# Substitutions in an antibody Fv against a heavy-metal-associated domain

The target was a heavy-metal-associated domain-containing protein from Negativibacillus massiliensis.

Target sequence: MAYQSSQFFAMNNNPDLKAVKAQLGSLYGINSMEIDPQTQSVLVVYDSSYLPFEQLNQGMAGLGYRSERL

Starting Fv, numbered sequentially along each chain: VH: EVQLVQSGAEVKKPGASVKVSCKASGYTFTISRIHWVRQAPGQGLEWIGGINPYYGRTKYRQKFQGRVTMTADTSTSTVYMELSSLRSEDTAVYYCARFAIYVQGGGLWWGIDVWGQGTLVTVSS VL: DVQVTQSPSSLSASVGDRVTITCRSSQSLDDSNSLADISWYLHKPGKAPQLLIYEVSNRASGVPDRFSGSGSGTDFTLTISSLQPEDFATYYCMQDDYTSATFGQGTKVEIK

Computed backbone of the complex, before any changes:
């Protein structure tokens, strides 16, 4: 197992958190998440042997989130 | 087998502090939040707060804000809850509990699936 | 803080009875900006609580199918379709948004 974490920031003021839950639930390898309404961010912990960052990032980007790391 | 093992019973005087430990085993410690829940005599369950052990980020119930501190030690797979300025109303059994995530039916679900054995804290004059 | 109210606070029933416990939350689960969720726990004296139902209606592993959950919005129910001797316990609903939680006051179920 290769647990990694990534933080994603909402690009708008009214993120749809139920859509985030649904998107993450459609992916294999999600282990946990943390929602911060003050920063409008989602921290995701995942197993990178099953879920490459690029796949996770594509899903989050489709919901209007961007990762700070490039 | 997933287990949460807590430290032993404590007797404290009003105004003191107590620190209860919760050692996790049987899973990767950093992947699940740990919540603390208490039950005073004759009362129901009361959530105190929780910690994400990956970052050490905490969230506390408002009534405990300023009196409770939760920390995690990844080297020993142990979370701690410290409650200060104790009052007789703080007499309770304190539980740590694992907040687990599962993927089922194309959805992401969660719940408290494993509880520690409980730690009795008695505050008496 | 979210408020969660259970009713009744206690009840007495016979083996084989259908038992219904209700839970009302001050925060709606329909809000798309929230991860609010309802789960149900069983708690017997001297034992740790046991998860029965998560996400309103899903039975946890090993939980008999006589236990079911339902509801939407702010109103939720736990139903025990045919009460068994081992079901005497205190039942709690819990609302959480993943990072925080609130328990109802509990419902003590006593077997006649």
């Amino acid at each position: 197992m290769a647990y990694q974490s990534s933080q994603f920031f909402a690009m708008n003021n009214n993120p749809d958190l139920k859509a985030v839950k649904a998107q993450l639930g459609s992916l294999y390898g999600i282990n946990s998440m943390e929602i911060d309404p003050q920063t409008q961010s989602v921290l995701v912990v995942y197993d990178s042997s099953y879920l490459p960052f690029e796949q996770l990032n594509q899903g989050m980007a489709g919901l209007g989130y961007r990762s700070e790391r490039l | 087998e997933v287990q949460l093992v807590q430290s032993g019973a404590e007797v404290k005087k009003p105004g003191a502090s107590v620190k209860v430990s919760c050692k996790a085993s049987g899973y990767t410690f950093t992947i699940s939040r740990i919540h603390w829940v208490r039950q005073a005599p004759g009362q129901g369950l009361e959530w105190i707060g929780g910690i994400n052990p990956y970052y050490g980020r905490t969230k506390y119930r408002q009534k405990f804000q300023g009196r409770v501190t939760m920390t995690a030690d990844t080297s020993t797979s142990t979370v701690y809850m410290e409650l200060s300025s104790l009052r007789s109303e703080d007499t309770a059994v304190y539980y740590c509990a694992r907040f687990a995530i599962y993927v089922q039916g194309g959805g992401l679900w969660w719940g408290i699936d494993v509880w520690g054995q409980g730690t009795l804290v008695t505050v008496s004059s | 803080d979210v408020q969660v109210t259970q009713s009744p606070s206690s009840l007495s029933a016979s083996v084989g009875d259908r038992v219904t416990i209700t839970c009302r939350s001050s925060q709606s689960l329909d809000d798309s900006n929230s991860l609010a969720d309802i789960s149900w726990y069983l708690h017997k004296p001297g034992k740790a609580p046991q998860l029965l139902i998560y996400e309103v209606s899903n039975r946890a592993s090993g939980v008999p199918d006589r236990f079911s959950g339902s509801g939407s919005g702010t109103d939720f129910t736990l139903t025990i379709s045919s009460l068994q001797p081992e079901d005497f316990a205190t039942y709690y609903c819990m609302q959480d948004d993943y990072t925080s939680a609130t328990f109802g006051q509990g419902t003590k179920v006593e077997i006649k």

All structures and binding effects here came from computation, not experiment.

## Around the target's helix and neighbouring strand

The first variant combined heavy-chain T28->W with light-chain N33->Y and T99->K, and predicted binding was weaker than for the starting baseline. T28 had rested against target Y3, N33 had grazed target N14 through L17, and T99 had skimmed target E34 and I35. The larger side chains may have crowded these sites, but no reliable pose emerged to show it.

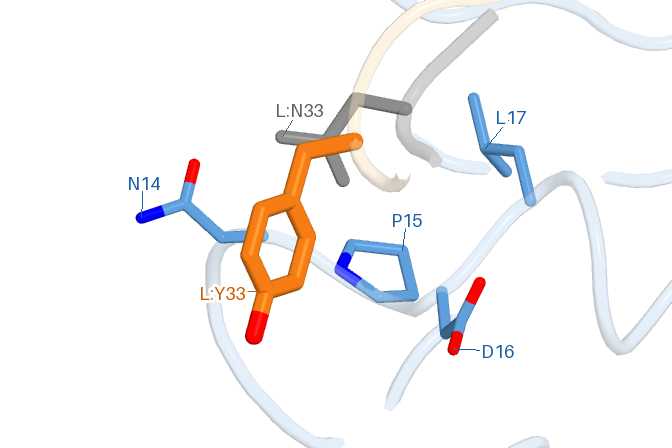
Light-chain N33->Y beside target N14 through L17, with the old side chain gray, the new one orange and target residues blue. These views use one predicted model apiece and draw its polar contacts as dashes; the text follows the consensus of the predictions, so the two can differ.

Heavy-chain R33->K and V103->N with light-chain T99->V left predicted binding about the same. Lysine lost arginine's salt bridge to target E34, and V99 made no lasting contact. Perhaps in compensation, N103 hydrogen-bonded to the target L27 backbone and heavy-chain L108 reached target L24. The baseline stayed.

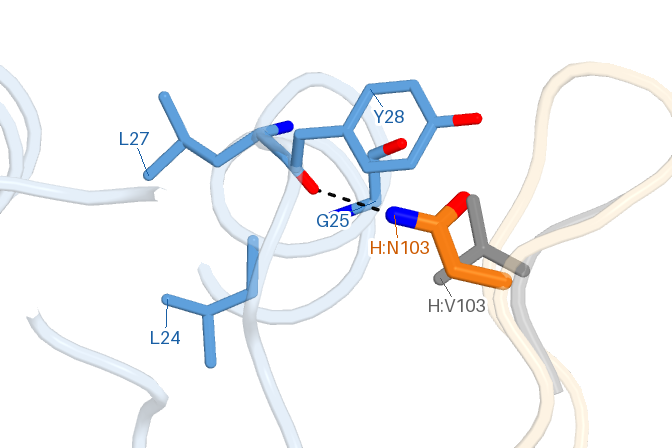
Heavy-chain V103->N near target L24, G25, L27 and Y28.

Heavy-chain L108->D with light-chain N33->I and Y98->L also made little difference to predicted binding and was not kept. The pose shifted, and D108 gave up leucine's packing against target G25 and M33. L98 lost tyrosine's hydrogen bond to the target M33 backbone but lay against target K21 and M33, while I33 remained peripheral. A new salt bridge from heavy-chain R57 to target E34 may have offset the losses.

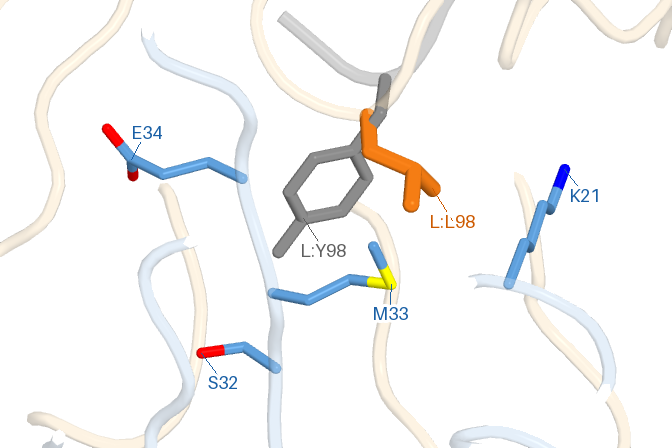
Light-chain Y98->L near target K21, S32, M33 and E34.

With light-chain L29->D and L35->I, predicted binding was weaker than the baseline's. L29 had made a backbone hydrogen bond to target K18, and L35 had nestled among target L17, K21 and I35. Isoleucine branches closer to the backbone and might have fitted less well, though the pose was too uncertain to blame either substitution.

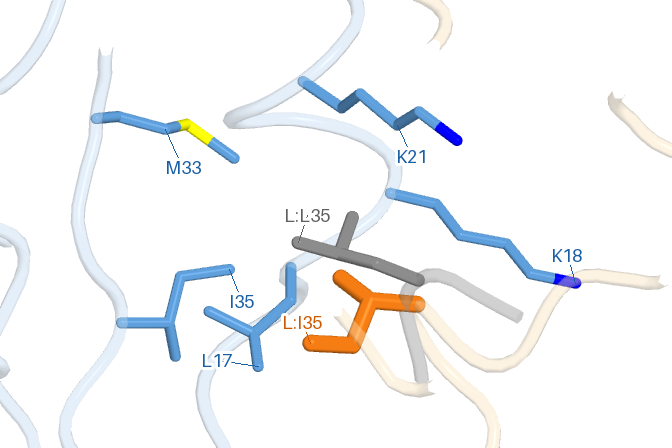
Light-chain L35->I among target L17, K18, K21 and I35.

Pairing heavy-chain R33->E with light-chain E55->D weakened predicted binding, so the baseline held. Both original residues had formed salt bridges, R33 with target E34 and E55 with target K21. No dependable pose resulted, but E33 plausibly repelled target E34, and the shorter aspartate may have struggled to reach its partner.

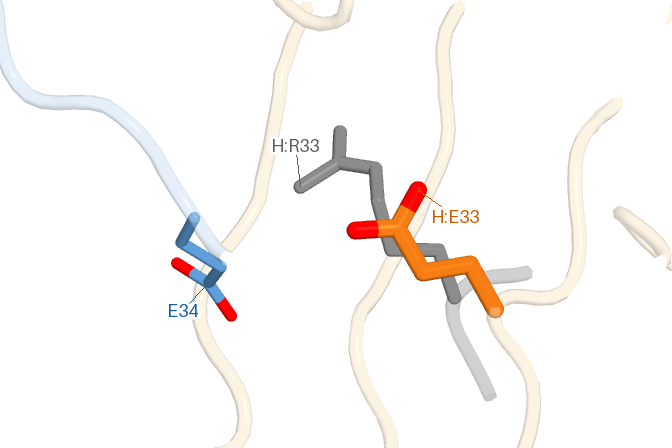
Heavy-chain R33->E beside target E34.

Next came heavy-chain I31->V and L108->T with light-chain L29->I, for which predicted binding was roughly unchanged. In the baseline, I31 had touched target Y3 and N31, L108 had covered target G25 and M33, and the L29 backbone had bonded to target K18. The variant could not be placed reliably, leaving its contacts unknown, and it was not kept.

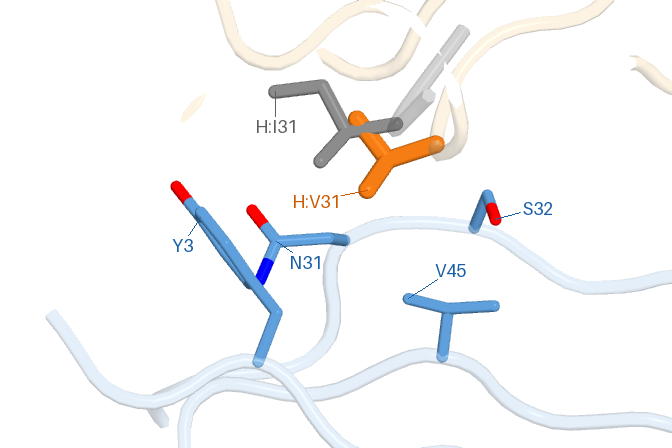
Heavy-chain I31->V near target Y3, N31, S32 and V45, with the variant overlaid on the earlier pose.

## CDR-H2 and the surrounding loops

Heavy-chain N52->S and G107->Q with light-chain L29->I gave stronger predicted binding and became the baseline. S52 lost asparagine's hydrogen bond and packing with target E34, Q107 still only brushed target G25, and I29 kept the backbone bond to target K18. The benefit may have arisen nearby: heavy-chain L108 met target L24, light-chain D31 made a backbone hydrogen bond to target K18, and light-chain N33 settled against target N14.

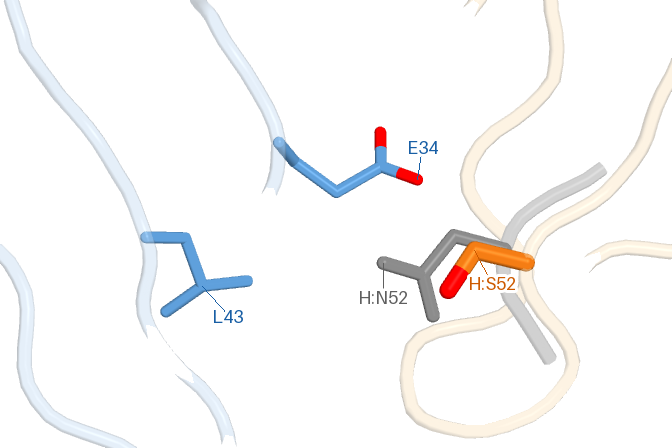
Heavy-chain N52->S near target E34 and L43.

After heavy-chain T28->I and Q107->H with light-chain T99->Y, predicted binding was about level with this baseline, which was retained. Glancing contacts became a backbone hydrogen bond from H107 to target G25 and packing of Y99 against target I35 and P37. However, I28 largely let go of target Y3, and heavy-chain I31 lost target Y3 and N31, possibly cancelling the gains.

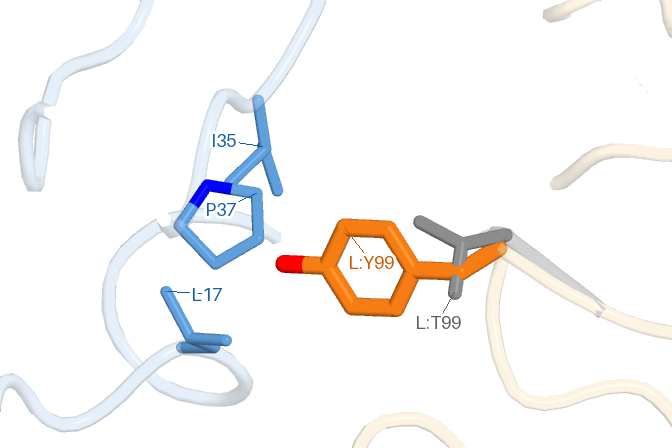
Light-chain T99->Y near target L17, I35 and P37, with the old binder overlaid on the new pose.

Heavy-chain P53->I and Y55->F strengthened predicted binding, and both were carried forward. Y55 had hydrogen-bonded to target S5 and touched L43. Without the hydroxyl, F55 lay across target E34, D36 and L43, suggesting that a plain ring suited this strand surface. Position 53 made no lasting contact either way, but replacing proline could have helped by reshaping the loop.

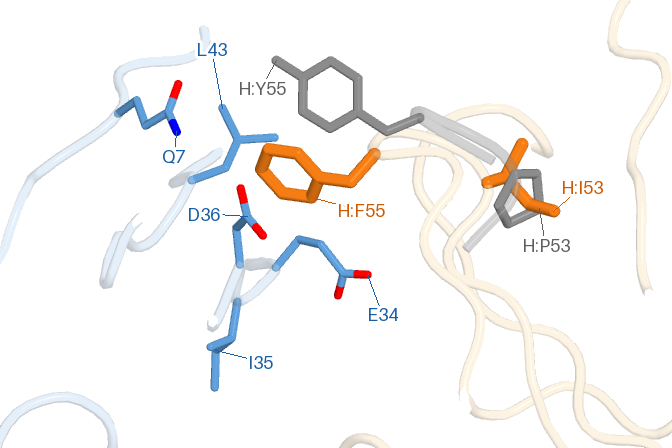
Heavy-chain Y55->F and P53->I with target E34, D36 and L43, the old binder overlaid on the new pose.

Heavy-chain Y54->D and R57->Y with light-chain A36->D made predicted binding far weaker and were dropped. Y57 touched target D36 but lacked arginine's salt bridge to it and hydrogen bond to target Q38. D54 still met target L43, putting a charge against a hydrophobic side chain, which was probably costly. Light-chain D36 lost alanine's faint contact with target K18.

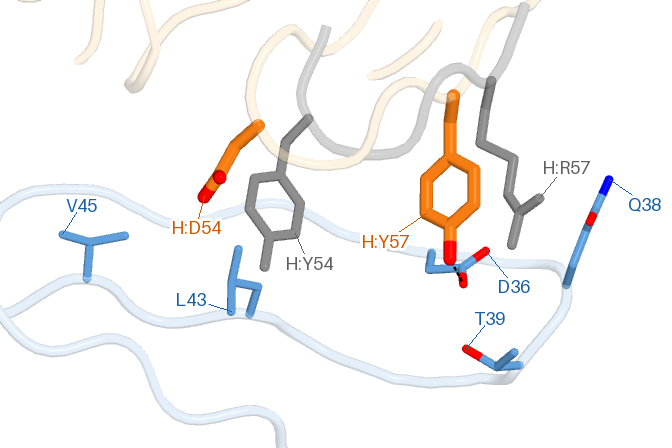
Heavy-chain R57->Y and Y54->D near target D36, Q38, L43 and V45.

For heavy-chain I31->V and F99->S with light-chain S100->T, predicted binding was stronger, giving a new baseline. V31 preserved the packing that isoleucine had by then made with target V45, and the other positions had no persistent contact before or after. The effect therefore looked indirect. Heavy-chain F55 extended to target Q7 and I35, and heavy-chain I101 paired backbones with target M33, while light-chain Y98 lost its bond there.

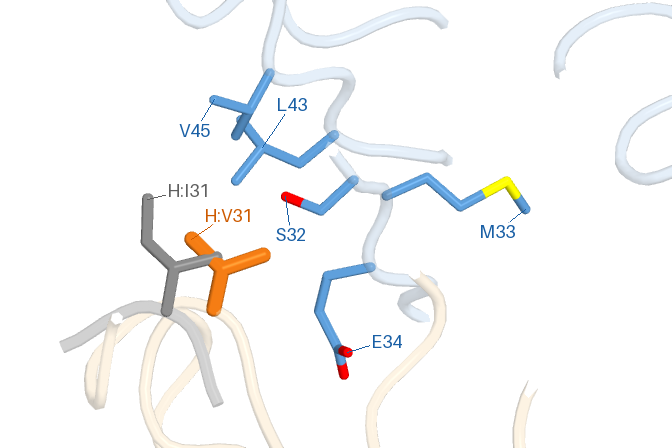
Heavy-chain I31->V near target S32, E34, L43 and V45.

Heavy-chain Q104->E with light-chain D30->E and V56->I produced stronger predicted binding and joined the baseline. None of these positions engaged the target steadily before or after, so their own contacts offered no explanation. Elsewhere, heavy-chain I101 and L108 gained packing with target K21 and S32 respectively, and light-chain N33 with target P15, while light-chain T99 lost target P37.

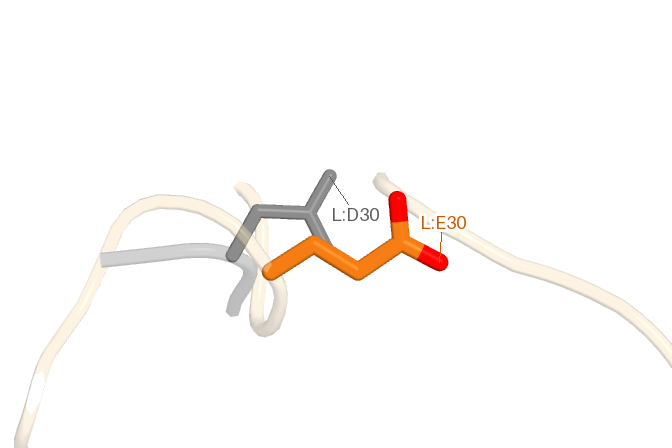
Light-chain D30->E, with no target residue near enough to draw.

## The strand face and CDR-H3

With heavy-chain V31->S, R57->Y and I101->M, predicted binding was much weaker than the baseline's. M101 reproduced isoleucine's contacts with target K21 and M33, but polar S31 only grazed target V45. Y57 traded the salt bridge to target D36 and packing against Q38 for contact with target P37 and a hydrogen bond to the target I35 backbone. Positions 31 and 57 were thus the likelier causes.

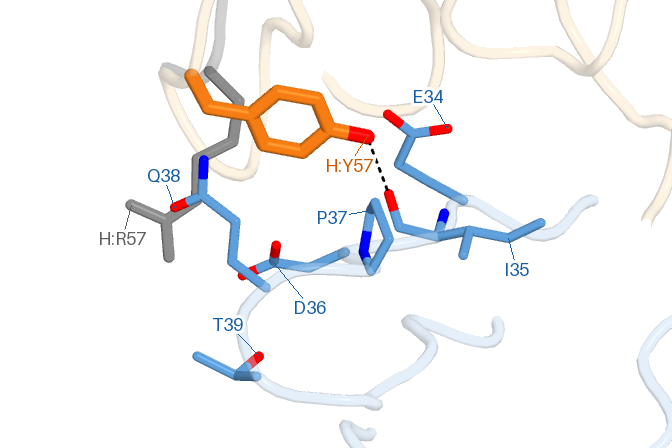
Heavy-chain R57->Y beside target I35, D36, P37 and Q38.

Heavy-chain R57->T and light-chain I29->V left predicted binding essentially unchanged and were not adopted. T57 replaced the salt bridge with a hydrogen bond to target D36, and V29 retained the backbone bond to target K18. Heavy-chain R33 also gained a salt bridge to target E34. Position 57 apparently did not require a charge when a small polar group could engage that aspartate.

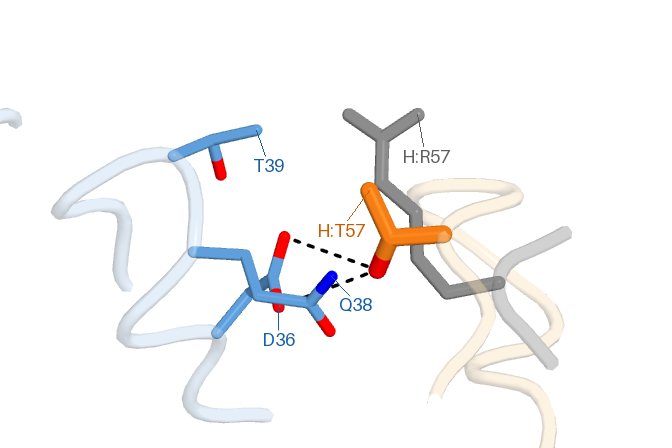
Heavy-chain R57->T near target D36, Q38 and T39.

The combination of heavy-chain Y54->R and F55->Y sharply weakened predicted binding and was set aside. R54 still touched target L43, but Y55 lost target Q7, I35 and L43, keeping only E34 and D36. Heavy-chain S52 also lost a hydrogen bond it had acquired to target E34. The restored hydroxyl, the charge beside leucine, or both may have disturbed the loop's fit.

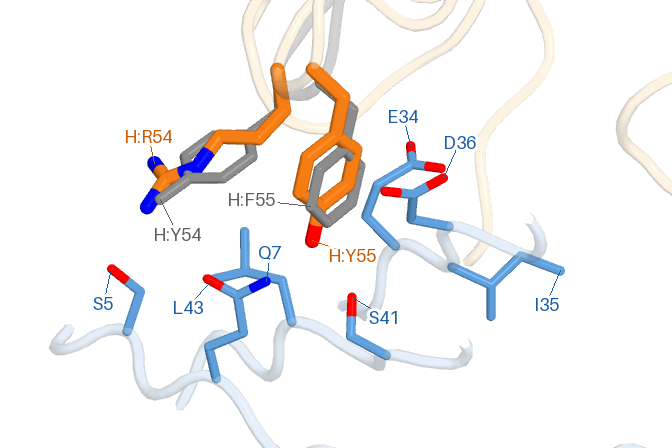
Heavy-chain F55->Y and Y54->R near target Q7, E34, I35, D36 and L43.

Heavy-chain F55->H and L108->D with light-chain I29->Q gave far weaker predicted binding than the baseline. The pose moved, and H55 retained only target L43, although Q29 kept the backbone bond to target K18. L108 had spread across target K21, L24, G25, I30, S32 and M33, whereas aspartate held none of them. This patch had grown since L108->D was tolerated earlier, so losing it may have cost more here.

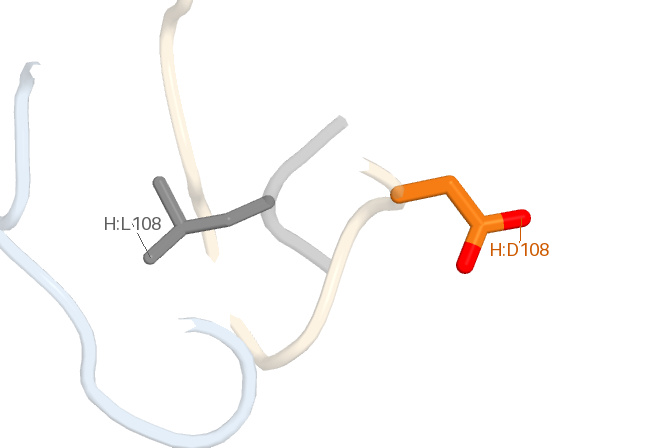
Heavy-chain L108->D, with the old binder overlaid on the new pose and no target residue near enough to draw.

## The interface as a whole

The best design carried heavy-chain I31->V, N52->S, P53->I, Y55->F, F99->S, Q104->E and G107->Q, plus light-chain L29->I, D30->E, V56->I and S100->T. Its predicted binding was far stronger than the starting Fv's, and its interface was modelled with confidence.

Final sequence: VH: EVQLVQSGAEVKKPGASVKVSCKASGYTFTVSRIHWVRQAPGQGLEWIGGISIYFGRTKYRQKFQGRVTMTADTSTSTVYMELSSLRSEDTAVYYCARSAIYVEGGQLWWGIDVWGQGTLVTVSS VL: DVQVTQSPSSLSASVGDRVTITCRSSQSIEDSNSLADISWYLHKPGKAPQLLIYEISNRASGVPDRFSGSGSGTDFTLTISSLQPEDFATYYCMQDDYTTATFGQGTKVEIK

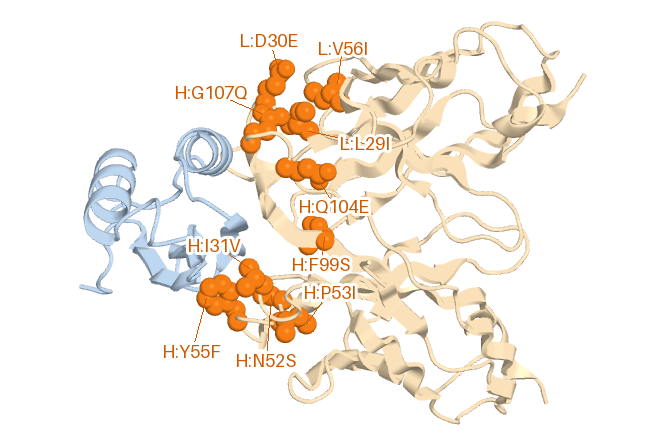
The final complex, with the target pale blue, the binder pale orange and side chains that differ from the start as orange spheres.

The predictions favored hydrophobic coverage of the target's strands: heavy-chain F55 across target Q7, E34, I35, D36 and L43, heavy-chain Y54 on target L43, and heavy-chain V31 on target V45. Heavy-chain position 57 suited a partner for target D36, either arginine or threonine.

Toward the helix, they favored aliphatic heavy-chain I101 and L108 around target K21 and M33, with heavy-chain W110 and light-chain L35 flanking that lysine and light-chain E55 pairing with its charge. Backbone hydrogen bonds tied CDR-H3 to target N31 and M33, and CDR-L1 to target L17 and K18.

The predictions disfavored variants with a charge at heavy-chain 54, tyrosine or histidine at 55, tyrosine at 57, serine at 31, glutamate at 33, or aspartate at 108 once leucine was extensively packed there. Because substitutions always came in groups, each of these preferences remained an inference.